User: The target is a catechol 2,3-dioxygenase-like lactoylglutathione lyase family enzyme.

Target sequence: MEDQKSSTSSSDPTPKVTGIGGIFFFSDNPKETREWYAKNLGLDTNDWGSTFESRNVANPEEIESLQWSPFKKGDEYFSPSKKEFMINYRVQNIEGLIKKLKENGVTILDDIATYDYGKFVHILDADGNKIELWEPA

Starting nanobody, numbered sequentially: QVQLVESGGGLVQPGGSLRLSCAASGFTIRLFPMYWVRQAPGKGPEWLSHMEPFNGNTKYTDSVKGRFTISRDNAKNTLYLQMNSLKPDDTAVYYCVAGFYPGGPRYYWGQGTQVTVSS

Predicted structure:
């Protein structure tokens, strides 16, 4: 594996988490939850939740997003986790990360799925939390 | 409620142009990937073009690259497809589609608008 855009670095980036891309949690009534947050905390919400934008510290012209979404309790997207939340971690070099995780014996729940919005894969952490890994397109 | 309403389709001669519009409501189009997809009779859907959320970067399938242009007007919450140099093979129903990611791939489709290219 060659890591060469320049003599130092970035043509084949180190596989790692680069930020949080999503916070998902169970709600008995997601519509009412979104309305509560809009009314009481000022979130700009739609049918899917709220999207937070921030600038990347290392590259301030880059806008990064974090999706905040309540899900109906029991939604199968969290399966097999029984926890009431799931975090999406934004990553770089998702293929390299999955290779490293497999070598370390981490439970990988599915294959890398490639969409126009990016690549996604799911793992279990040491506490049985389901994690969504996302490399943006 | 998420709604996508396409308009601007119709009958056009080969070599002609049309501009399709997609009026979106119930969400902010800048925040989600937006697509144009067409379906010709008896064929599966063909994903023609998309616009990335935020930065607005665009991609096109080879069959329309150079002839079709996707754009958006964030103030009007409207997506466009400018179609030039139309060919009979472009005859199809054209759909505006919004993608909801992270937290699961989910697509919302408009009702479609018919484009017919014939002499």
């Amino acid at each position: 594996m060659e890591d060469q855009k320049s003599s130092t670095s970035s043509s084949d980036p180190t596989p790692k988490v680069t930020g949080i891309g999503g916070i998902f949690f169970f709600s008995d009534n997601p519509k009412e939850t979104r309305e509560w947050y809009a009314k009481n905390l000022g979130l700009d919400t739609n049918d899917w939740g709220s999207t937070f934008e921030s600038r990347n510290v290392a590259n301030p012209e880059e806008i990064e997003s974090l999706q905040w979404s309540p899900f109906k309790k029991g939604d199968e997207y969290f399966s097999p986790s029984k926890k009431e939340f799931m975090i999406n971690y934004r990553v770089q070099n998702i293929e390299g990360l999955i290779k490293k995780l497999k070598e370390n014996g981490v439970t990988i729940l599915d294959d890398i799925a490639t969409y126009d919005y990016g690549k996604f894969v799911h793992i279990l952490d040491a506490d049985g939390n389901k994690i969504e890994l996302w490399e943006p397109a | 409620q998420v709604q996508l309403v396409e308009s601007g389709g119709g009958l056009v001669q080969p070599g002609g142009s049309l501009r399709l519009s997609c009026a979106a409501s119930g969400f902010t189009i800048r925040l989600f990937p937006m697509y144009w997809v067409r379906q010709a009779p008896g064929k599966g859907p063909e994903w023609l073009s998309h616009m990335e959320p935020f930065n607005g970067n665009t991609k096109y399938t080879d069959s329309v690259k150079g002839r079709f242009t996707i754009s958006r007007d964030n103030a009007k919450n409207t997506l466009y497809l400018q179609m030039n140099s139309l060919k009979p093979d472009d005859t199809a129903v054209y759909y505006c589609v919004a993608g909801f990611y992270p937290g699961g791939p989910r697509y919302y489709w408009g009702q479609g608008t018919q484009v017919t290219v014939s002499s």

Model: All structures and binding effects described here are model predictions, not laboratory measurements.

User: What happens when the nanobody takes p.Phe100Asp and p.Pro102Tyr in CDR3?

Model: Predicted affinity is lower. Originally, Phe100 rests against target Trp48, and Pro102 against target Phe120 and Trp134. The variant cannot be placed reliably, so its contacts are unknown. Aspartate may suit an aromatic neighbour poorly, or tyrosine may be too bulky.

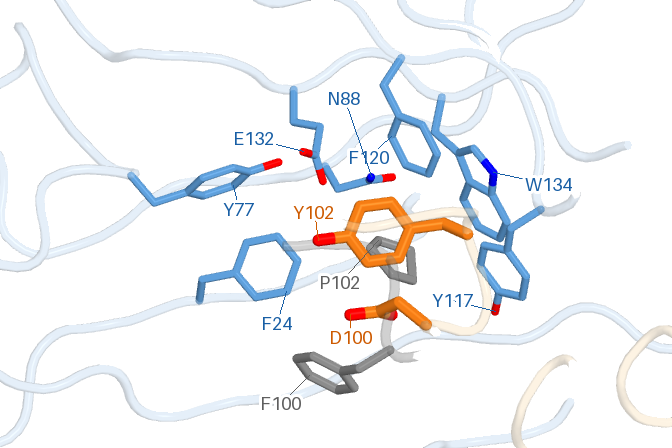
Mutations p.Phe100Asp and p.Pro102Tyr overlaid on the earlier pose near target Phe120 and Trp134, with old side chains gray, new ones orange and target residues blue. The close-ups each come from a single predicted structure, whose polar contacts are dashed; the text goes by what most predictions agree on, which may be fewer bonds.

User: How about p.Gly26Ile in CDR1 with p.Gly103Asn in CDR3?

Model: This variant is less likely to bind, by the model, and its position is uncertain. Gly26 only grazes target Asn46 and Asp47, while the Gly103 backbone hydrogen-bonds to target Glu132. Glycine allows backbone shapes that other residues resist, so either replacement could distort its loop.

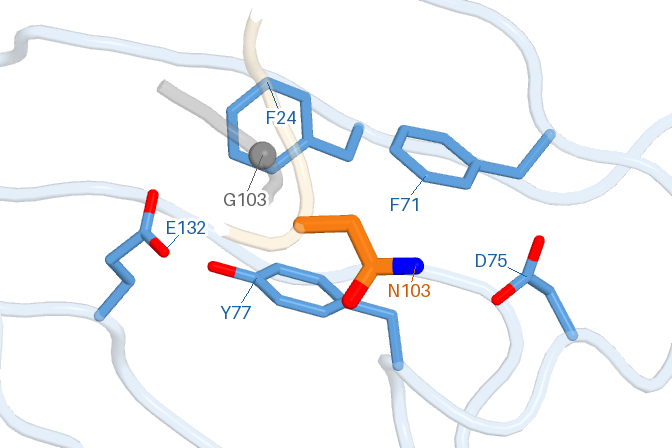
Mutation p.Gly103Asn overlaid on the earlier pose, near target Tyr77 and Glu132.

User: And p.Tyr101Gln with p.Pro105Ala?

Model: The pair lowers predicted affinity. In the starting CDR3, Tyr101 lies against target Tyr115, Tyr117 and Phe120, and Pro105 also meets that Tyr115. No dependable binding arrangement emerges once both rings are gone, perhaps because less surface is left to cover this aromatic patch.

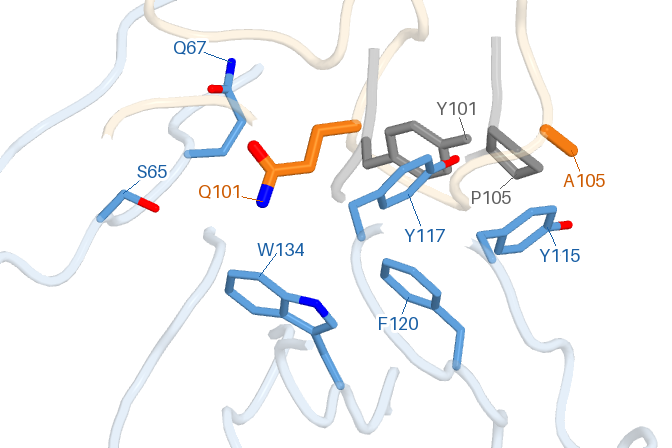
Mutations p.Tyr101Gln and p.Pro105Ala, with target Tyr115, Tyr117 and Phe120.

User: What if p.Phe54Asn in CDR2 accompanies p.Phe100Asp?

Model: Binding is less likely, by the model. Phe54 starts against target Glu53 and Ser65, and Phe100 against target Trp48. Both become small polar residues, and the modelled complex is too uncertain to show which change matters.

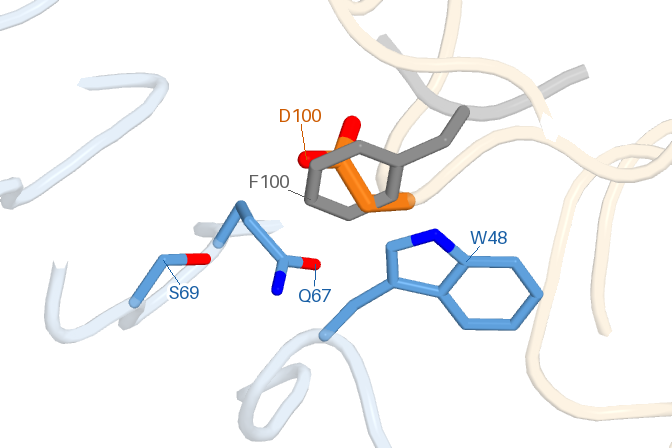
Mutation p.Phe100Asp, with target Trp48, Gln67 and Ser69.

User: What do p.Phe100Tyr and p.Gly104Trp do?

Model: They give lower predicted affinity, with no trustworthy placement. Tyrosine retains the kind of ring that meets target Trp48. Tryptophan adds great bulk where the Gly104 backbone hydrogen-bonds to target Tyr77, making it the likelier culprit, though the trial does not separate them.

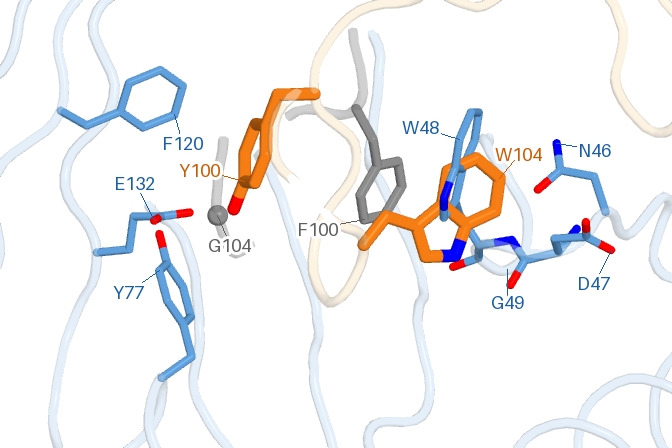
Mutations p.Phe100Tyr and p.Gly104Trp overlaid on the earlier pose, near target Trp48 and Tyr77.

User: How does p.Gly103Pro fare with p.Arg106Ser?

Model: By the model, it is less likely to bind, and no clear docking emerges. Arg106 only brushes target Trp48, whereas Gly103 makes the backbone hydrogen bond to target Glu132. Proline restricts the backbone and lacks an amide hydrogen, so it could disrupt that bond.

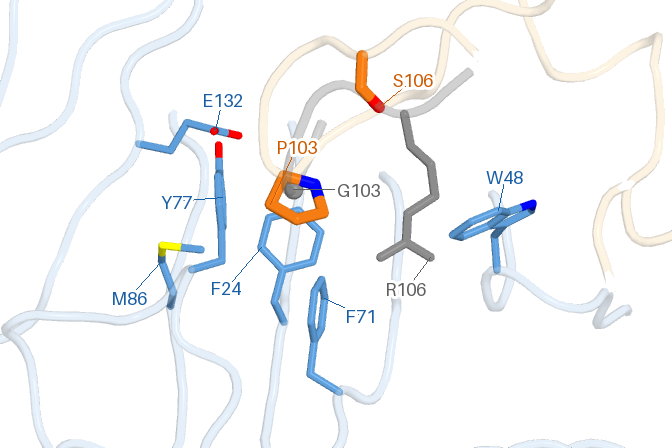
Mutations p.Gly103Pro and p.Arg106Ser, with target Trp48 and Glu132.

User: What about p.Pro53Gly in CDR2 and p.Pro105Gly in CDR3?

Model: Predicted affinity is lower here. Before the change, Pro53 lightly touches target Tyr117 and Pro105 leans on target Tyr115. The new contacts are unresolved, but replacing rigid prolines with glycines may loosen both loops as well as removing packing surface.

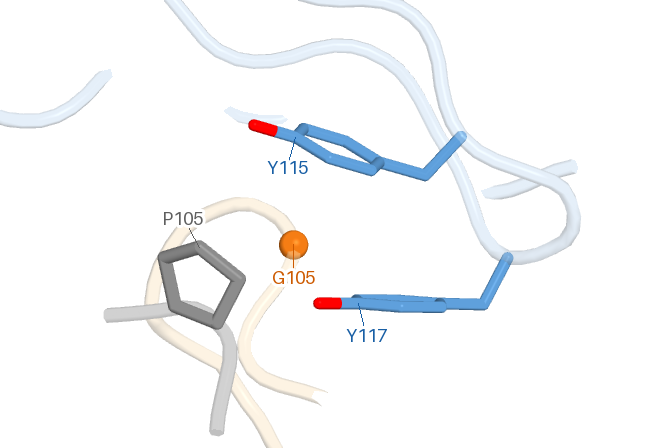
Mutation p.Pro105Gly, with target Tyr115 and Tyr117.

User: And p.Phe100Glu with p.Pro102Tyr?

Model: The model rates this less likely to bind, without settling on an arrangement. As in the first trial, an acid replaces the ring beside target Trp48, and tyrosine replaces the proline beside target Phe120 and Trp134. A longer acid does not rescue the combination, so the working design remains the starting nanobody.

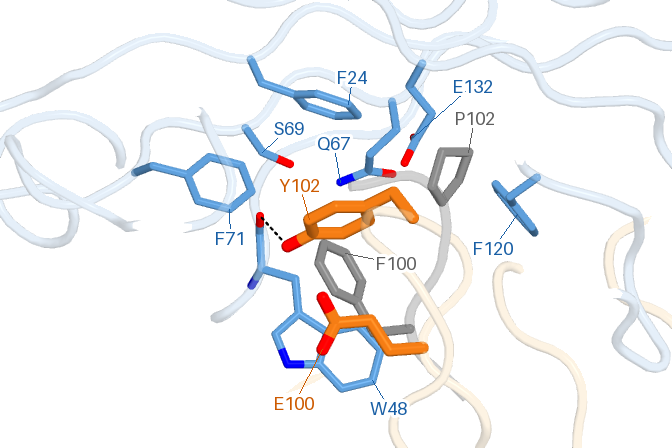
Mutations p.Phe100Glu and p.Pro102Tyr, with target Trp48, Gln67 and Phe120.

User: What comes of p.Phe54Gly with p.Tyr108His?

Model: Predicted affinity is higher, and this becomes the working design. Phe54 lay against target Glu53 and Ser65, while Gly54 makes no consistent contact. In CDR3, Tyr108 packed against and hydrogen-bonded to target Trp48, which His108 only skims. These losses do not explain the gain. Removing a hydrophobic ring from polar surroundings might help, but neither mutation is tested alone.

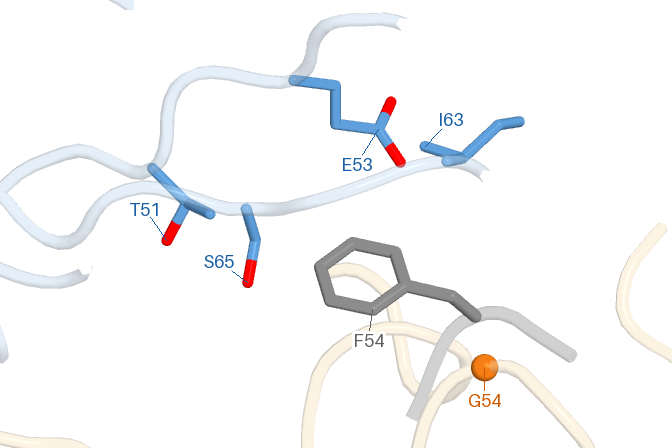
Mutation p.Phe54Gly, with target Glu53, Ile63 and Ser65.

User: On that background, what do p.Tyr101Glu and p.Pro102Ile do?

Model: Predicted affinity is about unchanged, so neither is kept. In the working design, Tyr101 has no stable contact, and Pro102 sits against target Gln67, Asn88 and Trp134. Glu101 now lies along target Tyr115, Tyr117 and Phe120. Ile102 keeps target Gln67 and Trp134, drops Asn88, and adds Phe24, Tyr117 and Phe120. Nanobody Val2 loses its packing against target Asp47. Added hydrophobic contact may be offset by putting a charge among aromatic rings.

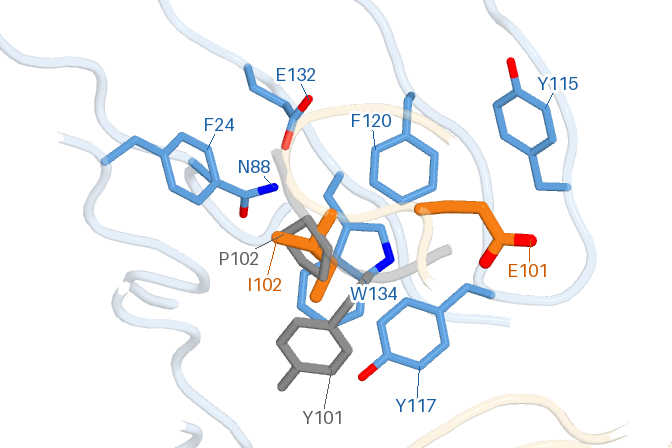
Mutations p.Tyr101Glu and p.Pro102Ile, with target Phe24, Tyr117, Phe120 and Trp134.

User: How about p.Ala98Phe and p.Phe100Gln in CDR3?

Model: The variant is about as likely to bind, by the model, and the working design stays. Ala98 grazes target Trp48, while Phe98 holds no contact. Phe100 has no regular partner in this background, but Gln100 hydrogen-bonds to target Thr51 and Gln67.

Elsewhere, nanobody Thr28 gains a hydrogen bond to target Glu53 as nanobody Arg30 loses its salt bridge there. Nanobody Leu31 moves from target Thr51 to Ile63, nanobody Phe32 meets target Tyr117, and nanobody Val2 stops packing against target Asp47. Gains and losses appear to cancel.

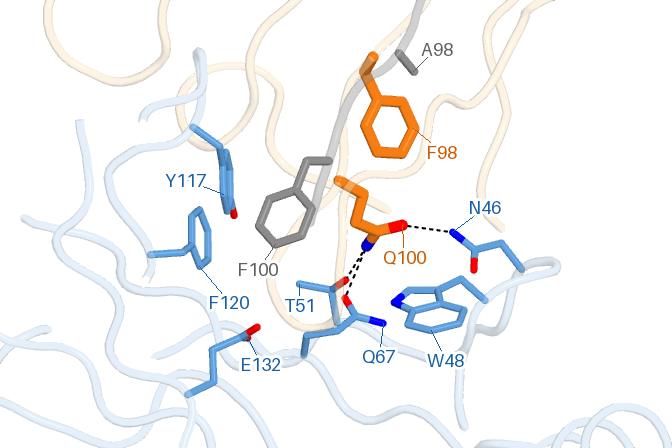
Mutations p.Ala98Phe and p.Phe100Gln, with target Trp48, Thr51 and Gln67.

User: What happens with p.Pro53Asp and p.Tyr101Arg?

Model: Predicted affinity is much lower, and the variant has no reliable placement. Pro53 only brushes target Tyr117, and Tyr101 lacks a lasting contact in the working design, so lost contacts hardly explain the drop. The new charges or altered loop shapes could be responsible.

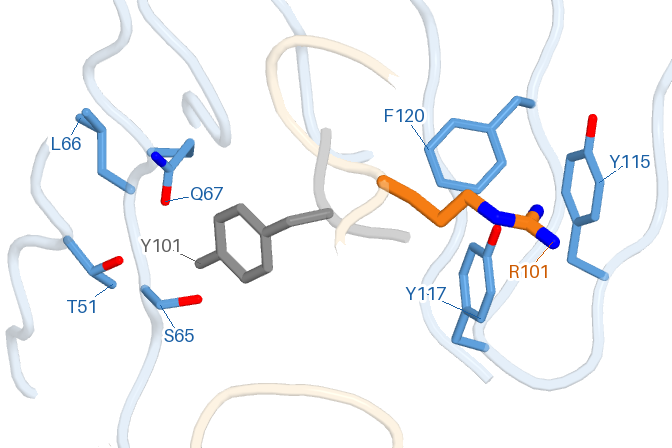
Mutation p.Tyr101Arg overlaid on the earlier pose, near target Tyr115, Tyr117 and Phe120.

User: And p.Phe27Leu in CDR1 with p.Tyr107Ser in CDR3?

Model: That pair is far less likely to bind, by the model. Phe27 rests on target Trp48, and Tyr107 makes glancing contact with target Tyr117. Where the variant sits is unclear. Leucine cannot stack as a ring does, and either aromatic residue might also support its loop.

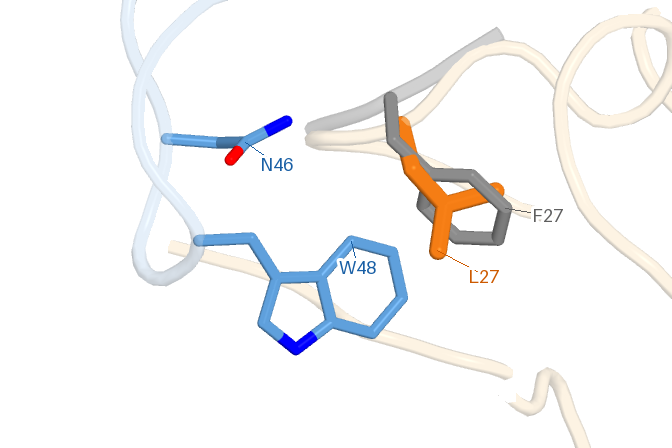
Mutation p.Phe27Leu overlaid on the earlier pose, near target Asn46 and Trp48.

User: What about p.Pro102Ile with p.His108Tyr?

Model: Predicted affinity is much higher, and both mutations enter the working design. Ile102 retains proline's contacts with target Gln67, Asn88 and Trp134 and adds Phe24, Tyr117 and Phe120. Its branched hydrophobic side chain plausibly fills this aromatic pocket better. The restored Tyr108 only skims target Asp47 and Trp48, much as histidine skimmed the latter. The contacts therefore point to isoleucine, but it is never tested alone, and alongside Glu101 it brought no gain.

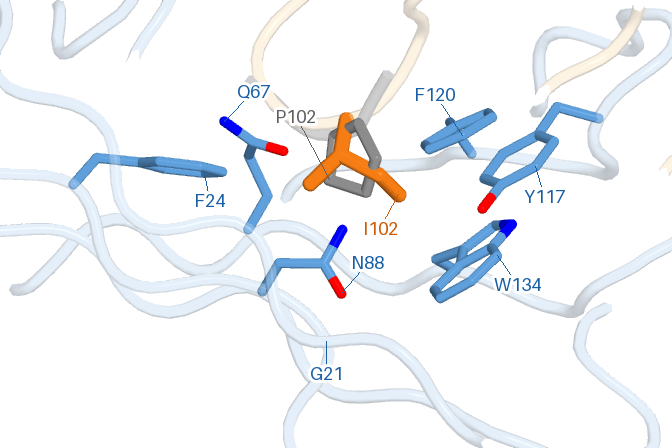
Mutation p.Pro102Ile, with target Phe24, Gln67, Asn88, Tyr117, Phe120 and Trp134.

User: What do p.Phe32Tyr in CDR1 and p.Phe100Leu do from there?

Model: They lower predicted affinity and are not kept. Phe32 lies against target Thr51, whereas Tyr32 hydrogen-bonds to target Asn46 and Thr51 and meets Trp48. Leu100 keeps phenylalanine's contact with target Trp48 and adds Gln67. However, the nanobody shifts: its Tyr108 settles against target Trp48, and its Tyr35 loses packing with target Asp116. The new hydrogen bonds may come at the expense of overall fit.

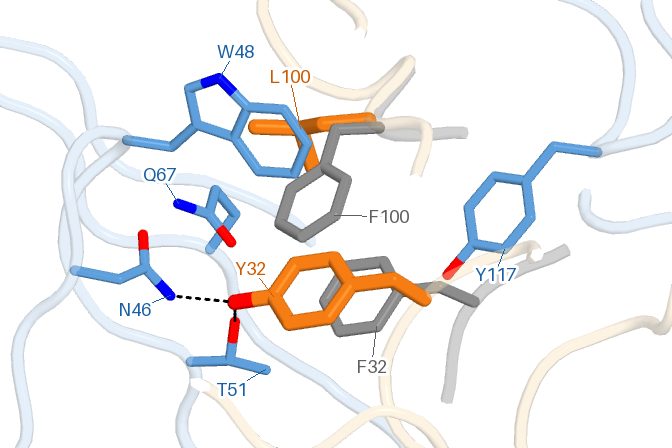
Mutations p.Phe32Tyr and p.Phe100Leu, with target Asn46, Trp48, Thr51 and Gln67.

User: Which design is best overall, and what does this target want?

Model: The best carries p.Phe54Gly and p.Pro102Ile, with position 108 back to tyrosine. Its predicted affinity is much higher than the starting nanobody's, though confidence in its interface is only moderate.

Final sequence: QVQLVESGGGLVQPGGSLRLSCAASGFTIRLFPMYWVRQAPGKGPEWLSHMEPGNGNTKYTDSVKGRFTISRDNAKNTLYLQMNSLKPDDTAVYYCVAGFYIGGPRYYWGQGTQVTVSS

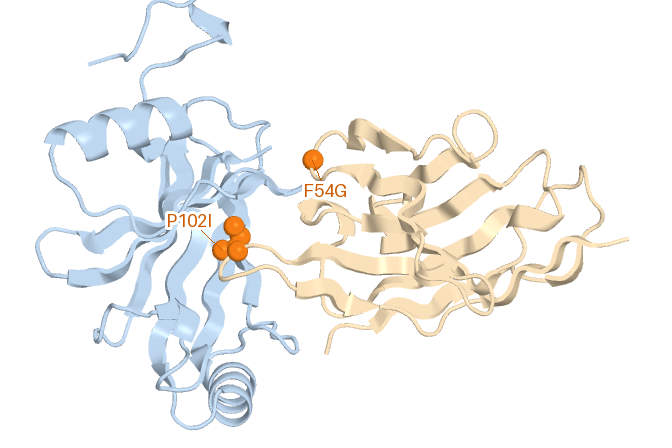
The whole final complex, with the target pale blue, the nanobody pale orange and side chains differing from the start as orange spheres.

The predictions favor a CDR3 that covers the target's aromatic surfaces. Nanobody position 102 suits a branched hydrophobic residue, reaching target Phe24, Tyr117, Phe120 and Trp134. Nanobody Tyr101 and Pro105 lay their rings against target Tyr115, while nanobody Phe100 and Arg106 meet target Trp48. Glycines at nanobody positions 103 and 104 make backbone hydrogen bonds to target Glu132 and Tyr77. In CDR1, Phe32 meets target Thr51, Pro33 meets target Tyr117, and Tyr35 hydrogen-bonds to target Asp116. Nanobody position 54 needs no side chain.

Because the mutations come in pairs, the cautions are tentative. The predictions disfavor replacing nanobody Gly103, Gly104, Pro53 or Pro105, combining an acid at 100 with tyrosine at 102, placing arginine at 101, and removing the rings at 27 and 107 together. They also suggest that extra hydrogen bonds alone are no reason to expect higher affinity.